# Designing a minibinder for an Intrasporangiaceae surface antigen

The target is a surface antigen from Intrasporangiaceae, or possibly one domain of it.

Target sequence: MCRGLGLGSSASAVCSAVRSLFGPLSIGGYRAGDSGDHGAGKAADIMVDNFAEGDAIAAFVMAHAGELNVKYVIWKQRIWHPGGGWKAMADRGSPTQNHYDHVHVSVN

The binder is a 73-residue miniprotein that starts as: NIFFDSIKVLLSFWAKGLITADELDDPLEELGKFRRAVEKLQKKGGSKKEIMKEKRKFMKKTNKKLKKKGLSM

Backbone model:
Amino acid sequence: MCRGLGLGSSASAVCSAVRSLFGPLSIGGYRAGDSGDHGAGKAADIMVDNFAEGDAIAAFVMAHAGELNVKYVIWKQRIWHPGGGWKAMADRGSPTQNHYDHVHVSVN
Amino acid sequence: NIFFDSIKVLLSFWAKGLITADELDDPLEELGKFRRAVEKLQKKGGSKKEIMKEKRKFMKKTNKKLKKKGLSM
């Protein structure tokens, strides 16, 4: 499902589970210049075509955060940690930097 | 959602170390096939009985793969 993306075990499980349920989405894994999680294979960026798709994906990942070893989710300029609620993030200057076009998942 | 129960079980097997990440991929591919079949049925106004038939097909194929590890859904 997600072979060749440079992902560790938990991030690969996120990728495979999301593609199983939501179809052949474009998912970014390893990324040069990243803050560390993408560089360690511990992050997946799940590209979405609309807010409803991103909302559903984020909800799925949050609902299975224990099994998927989720550290946090970023979606629509908000960050979520297991055991907490959504918290607003600062404007980073673009829809992409503010996570309006993808759901970011970091795993432990 | 009829897919969430299945995916929860599969992810639980992997999270508990009962199957590897590679062994998780095949069941997840079968779940994706089941999901696509249900979407086609829903577009045609397919019945609950037809949807449950697709679920049984998915369960049979997935349990065949899990049987080698002494597991079933």

The target's site comprises two helical stretches, S9 to F22 and F60 to L68, bordered by loop residues including M1, C2, R3 and G23. The binder faces it with helices 1 and 2.

All structures and outcomes here are computed predictions, not laboratory measurements. Each mutant is compared with the template, the best design so far, and every replacement is in the binder.

## R35E

R35, on binder helix 2, hydrogen-bonds to the backbone of target S20 and L21 and rests against L21. What happens with glutamate here?

The calculation strongly disfavors it, and finds no reliable binding arrangement. Arginine can donate hydrogen bonds to backbone carbonyls, whereas the shorter, negative glutamate probably repels them.

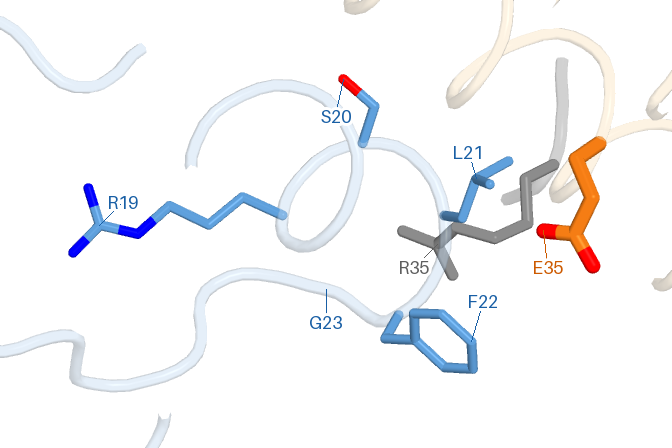
R35E is shown near target R19 to G23, with the old side chain gray, the new one orange and target residues blue. In every panel, a dashed line is a polar contact in that particular model; the text counts only contacts that most of the models share.

## W14I/R35V

Binder W14, on helix 1, hydrogen-bonds to target S9 and lies against S9, S10 and A13, while R35 holds the target backbone. How do two branched aliphatic residues compare?

Predicted binding is greatly reduced, and the binder's placement becomes uncertain. Neither new side chain can hydrogen-bond and both are smaller, so either could be responsible.

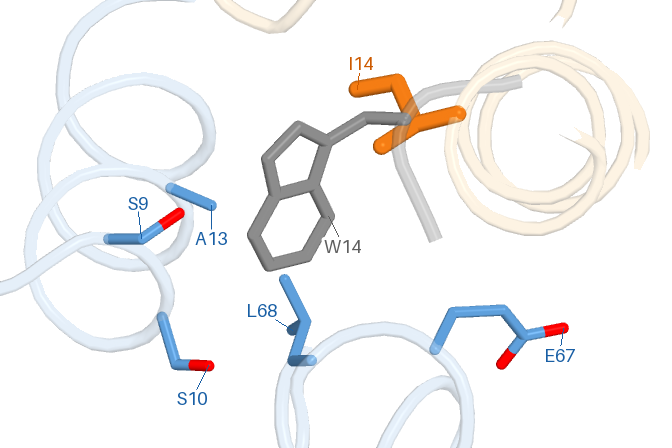
W14I is shown with target S9, S10, A13, E67 and L68.

## D25W/G32N

On helix 2, D25 touches target M1 and hydrogen-bonds to S16, and the backbone of binder G32 bonds to target S20. What follows when both grow?

This mutant is far inferior by the score, with no dependable docking. Tryptophan may disrupt a polar contact, or asparagine may crowd a close approach between helices.

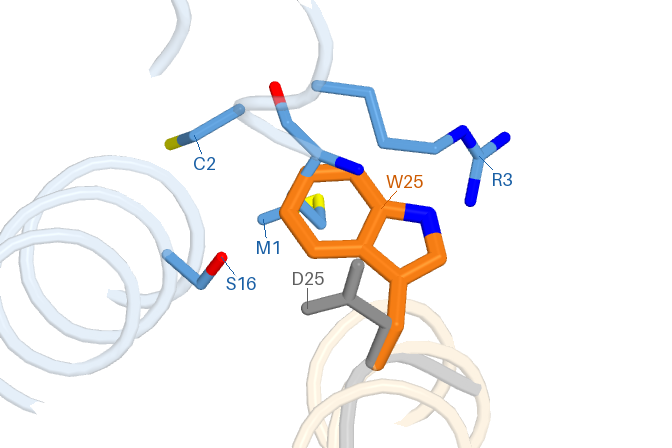
D25W is laid onto the template's pose beside target M1, C2, R3 and S16.

## L11Y

L11, on helix 1, nestles against target H64, E67 and L68. How does tyrosine fare there?

The replacement is predicted to be very harmful, leaving no convincing complex. A rigid ring with a polar tip probably fits poorly in the space leucine occupies.

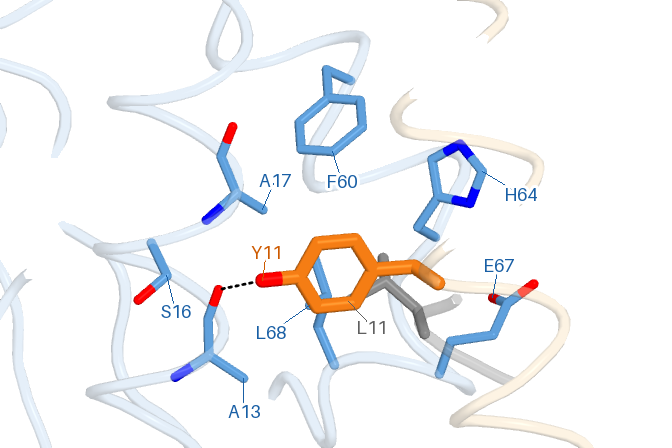
L11Y appears among target A13, A17, F60, H64, E67 and L68.

## L31M/R35Y

Binder L31 only grazes target S20 and L21, whose backbone is bonded by R35, a turn further along helix 2. What do methionine and tyrosine do here?

The pair is heavily disfavored by the calculation, and no clear binding mode emerges. Losing arginine's hydrogen bonds is a plausible cause, though methionine's effect cannot be separated.

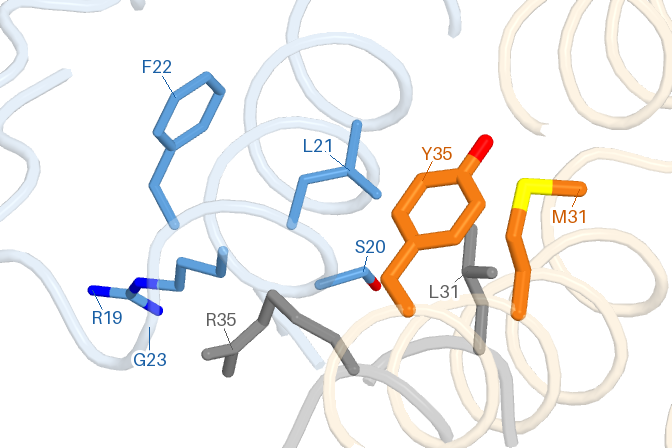
L31M/R35Y is shown beside target R19 to G23.

## F3L

F3, on helix 1, makes only glancing contact with target L21. Does a change to leucine matter?

Predicted binding is essentially unchanged, and the template keeps F3. Leucine also just brushes L21, suggesting a peripheral position. Elsewhere, binder D22 gains a salt bridge to target R3, while binder F4 leaves target F60 and the hydrogen bonds from binder W14 and G32 disappear.

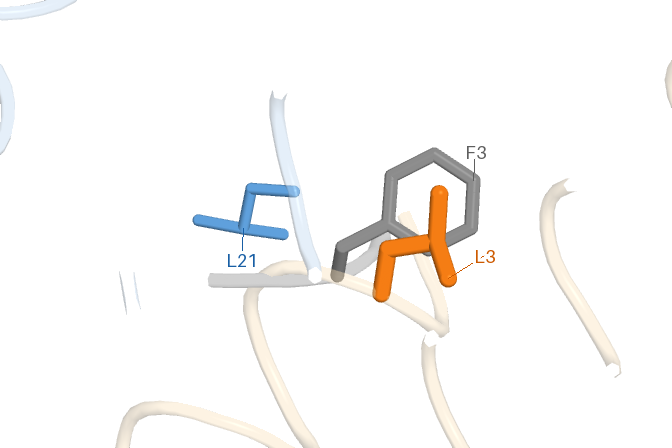
F3L is shown next to target L21.

## L24I

L24, on helix 2, lightly touches target A13. What is the effect of its isomer, isoleucine?

The mutant is inferior by the score. I24 keeps no consistent target contact, and branching close to the backbone may shorten its reach or suit the helix less well.

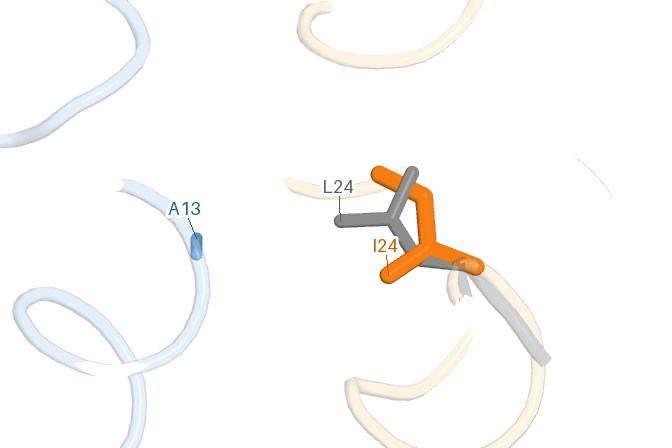
L24I is shown with target A13.

## L11M/R35F

Binder L11 sits against target H64, E67 and L68, and binder R35 bonds to the backbone of target S20 and L21. How do methionine and phenylalanine compare?

Predicted binding is sharply reduced, with no trustworthy placement. Phenylalanine cannot supply arginine's hydrogen bonds, which may be explanation enough, so methionine's own effect stays unknown.

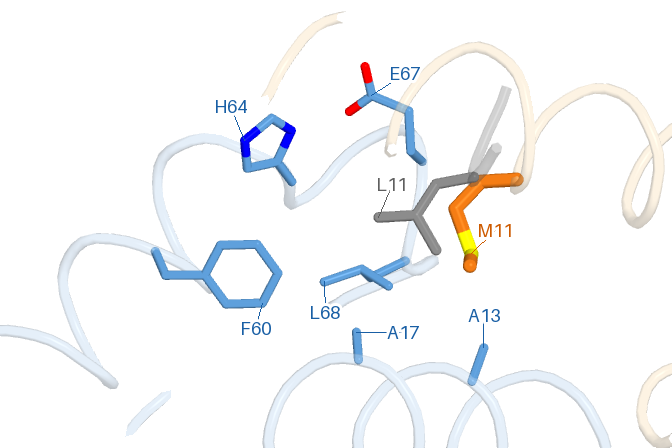
L11M appears among target A13, A17, F60, H64, E67 and L68.

## W14F

Binder W14 covers target S9, S10 and A13 and hydrogen-bonds to S9. What happens with the smaller aromatic ring of phenylalanine?

This mutant is far superior by the score and becomes the template. F14 keeps contact with S10 and A13 but gives up S9. Binder A21 and L24 now settle against target S9 and A13 respectively, although binder F4 loses target F60. The smaller ring may let helix 2 sit closer, outweighing the lost hydrogen bond.

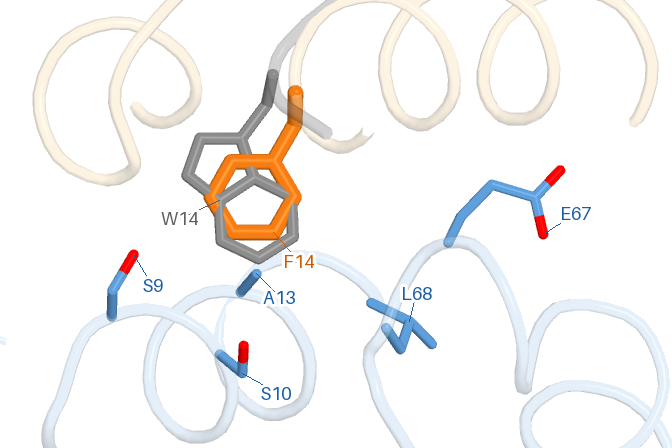
W14F is shown with target S9, S10, A13, E67 and L68.

## S6L/L28A

S6, on helix 1, has no stable target contact. L28, on helix 2, lies across target S16, A17 and S20, with a backbone hydrogen bond to S20. What comes of enlarging one and trimming the other?

The calculation favors the pair, and both join W14F in the template. L6 still has no lasting contact, and A28 touches only S16. Binder F4, L11 and D22 gain contacts with target F60, A17 and R3 respectively, while binder L11 loses target L68 and F14 loses target S10. Alanine may let the helices seat better and leucine may stabilize helix 1, but neither can be credited alone.

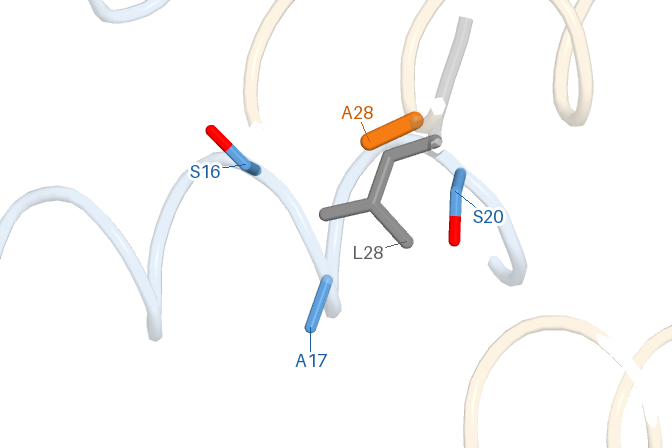
L28A is shown against target S16, A17 and S20.

## A21V

A21, on helix 2, rests on target S9. What does the larger valine do?

Predicted binding is reduced, even though V21 reaches S9, S12 and A13 and binder D22 and D25 form salt bridges with target R3. Binder L24 loses target S16, and D25 loses its bond to the backbone of target C2. Valine may wedge helix 2 out of position.

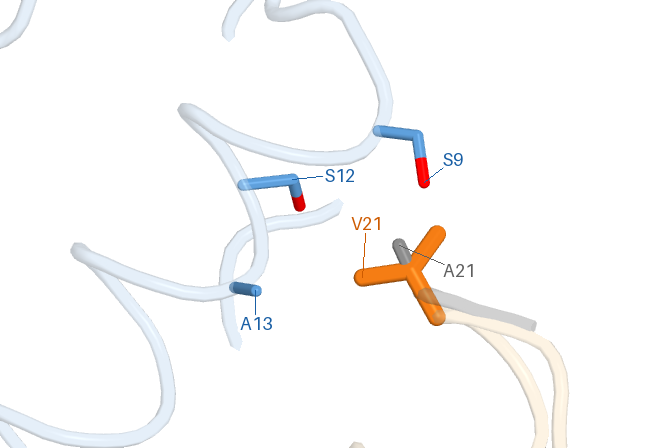
A21V is shown with target S9, S12 and A13.

## A21I/D25W

Binder A21 touches target S9. D25 now lies against target M1 and C2, hydrogen-bonding to S16 and the backbone of C2 and R3. How do two bulky hydrophobic residues fare?

Together they are predicted to be very harmful, and the complex is no longer well defined. Crowding at position 21 and loss of aspartate's polar network are both plausible causes.

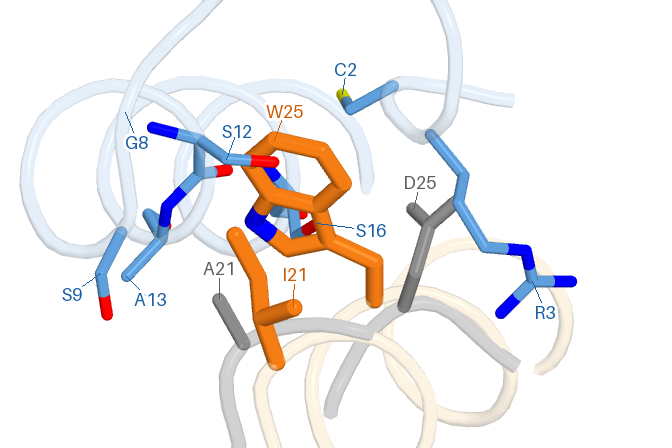
A21I/D25W is laid onto the template's pose near target C2, R3, S9, S12, A13 and S16.

## A15R/E29K

A15, on helix 1, contacts target E67, and E29, on helix 2, contacts target M1. What does positive charge at both positions bring?

The calculation disfavors it. Both contacts persist, and R15 adds a hydrogen bond to the backbone of target G66, but binder D25 loses its packing against target C2 and its bond to the R3 backbone. Reversing a charge near the target's positive N-terminal loop may disturb that network.

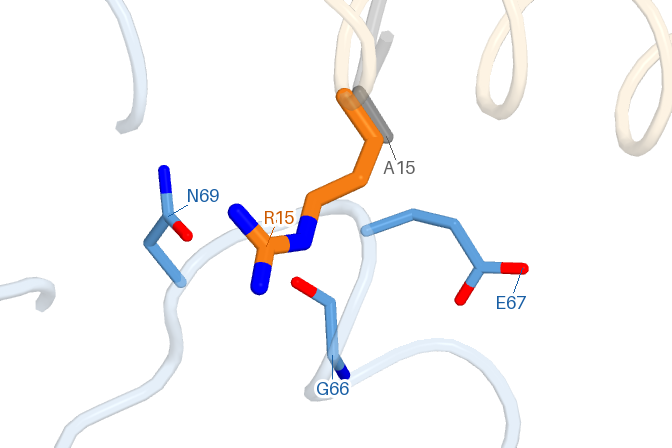
A15R is shown with target G66, E67 and N69.

## D22F/E29A

D22, on helix 2, lies against target R3 and shares a backbone hydrogen bond with it, while binder E29 touches target M1. What if both acids become nonpolar?

The result is far inferior by the score, without a credible docked position. Removing negative charge near R3 is a likely reason, though phenylalanine's bulk could contribute.

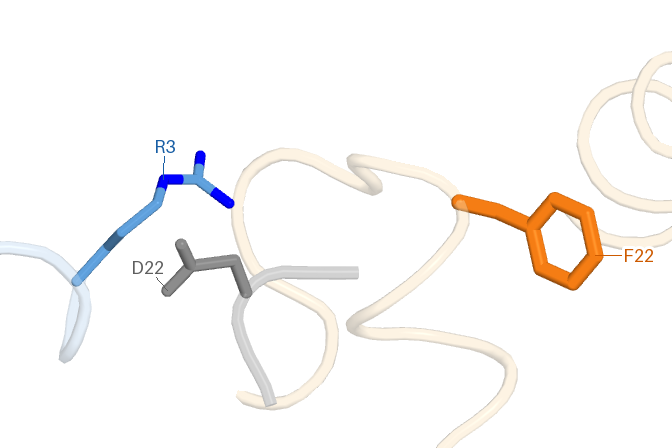
D22F is laid onto the template's pose beside target R3.

## A28Y

Binder A28 touches only target S16. How does tyrosine compare?

Predicted binding is greatly reduced. Y28 spans S16, A17 and S20, but binder I7 and L11 lose target A17, and F4 loses target F60. New contacts elsewhere with target L68 and R3 do not compensate. The ring seems to displace helix 1, consistent with the earlier gain when this position shrank.

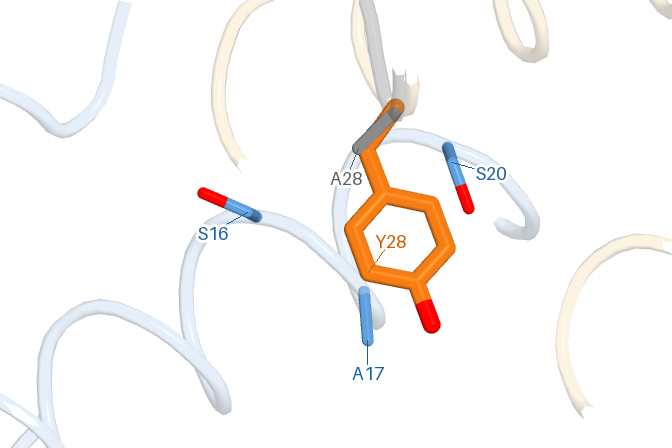
A28Y is shown against target S16, A17 and S20.

## L11I/D22E

Binder L11 now contacts target A17, H64 and E67, and D22 engages target R3. What do two conservative replacements change?

They are predicted to be harmless but bring no clear gain, so the template stands. I11 keeps leucine's partners and adds target F60 and L68, while E22 holds R3 as before. Preserving aliphatic character and negative charge probably preserves the fit.

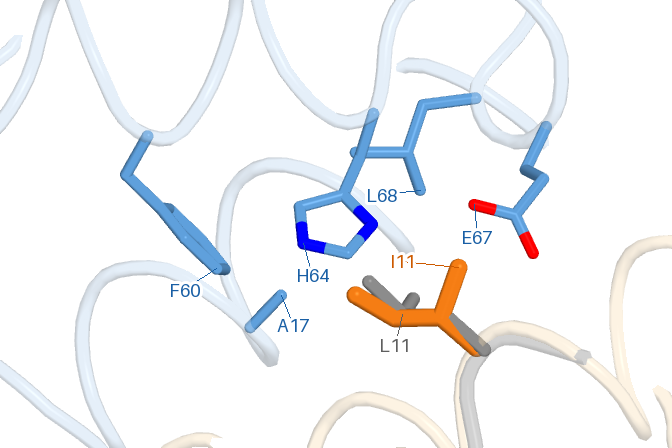
L11I appears among target A17, F60, H64, E67 and L68.

## A15K

Binder A15 leans on target E67. What happens with lysine beside this acid?

Predicted binding is about the same, and A15 stays. K15 touches E67 without forming a salt bridge. Positive charge thus seems tolerated here, hinting that A15R/E29K suffers from E29K or from something particular to arginine.

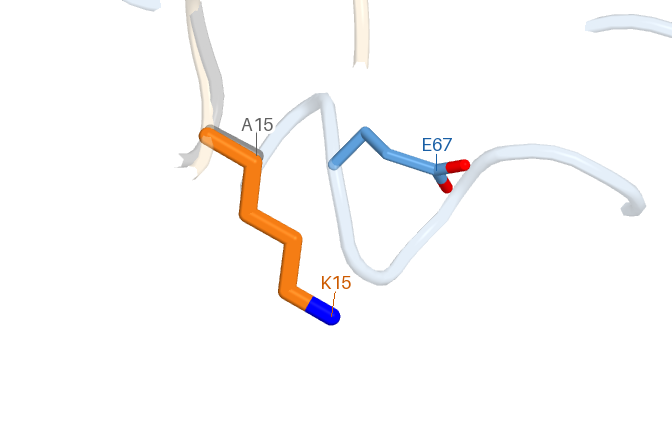
A15K is shown next to target E67.

## S6L/W14F/L28A

The best design overall carries these three replacements. It is far superior to the start by the score, and its interface is predicted with confidence.

Final sequence: NIFFDLIKVLLSFFAKGLITADELDDPAEELGKFRRAVEKLQKKGGSKKEIMKEKRKFMKKTNKKLKKKGLSM

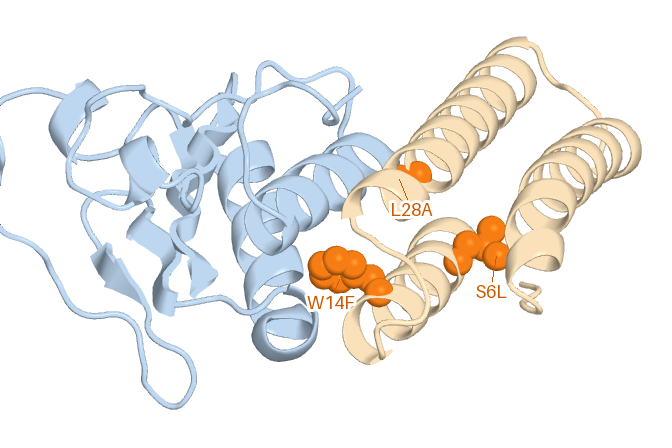
The final complex shows the target in pale blue and the binder in pale orange, with the S6L/W14F/L28A side chains as orange spheres.

## What this target wants from a binder

The predictions favor a hydrophobic face on helix 1, where binder F4, I7 and L11 together cover target A17, L21, F60, H64 and E67. Position 11 suits leucine, and apparently isoleucine, but not tyrosine. At position 14, phenylalanine against target A13 is much preferred to tryptophan.

On helix 2, they favor alanine at 21 and 28, facing target S9 and S16, and leucine at 24. Acidic residues suit the target's N-terminal loop: binder D22, D25 and E29 contact it, and D26 forms a salt bridge with target R3. Further along, binder R35 hydrogen-bonds to the backbone of target S20, L21 and G23. Every mutant lacking this arginine is strongly disfavored, although only R35E tests it alone.

The calculations argue against bulk at 21 or 28, against stripping acids from helix 2, and against replacing R35. A side chain that touches more of the target can still reduce predicted binding when other binder residues lose their hold.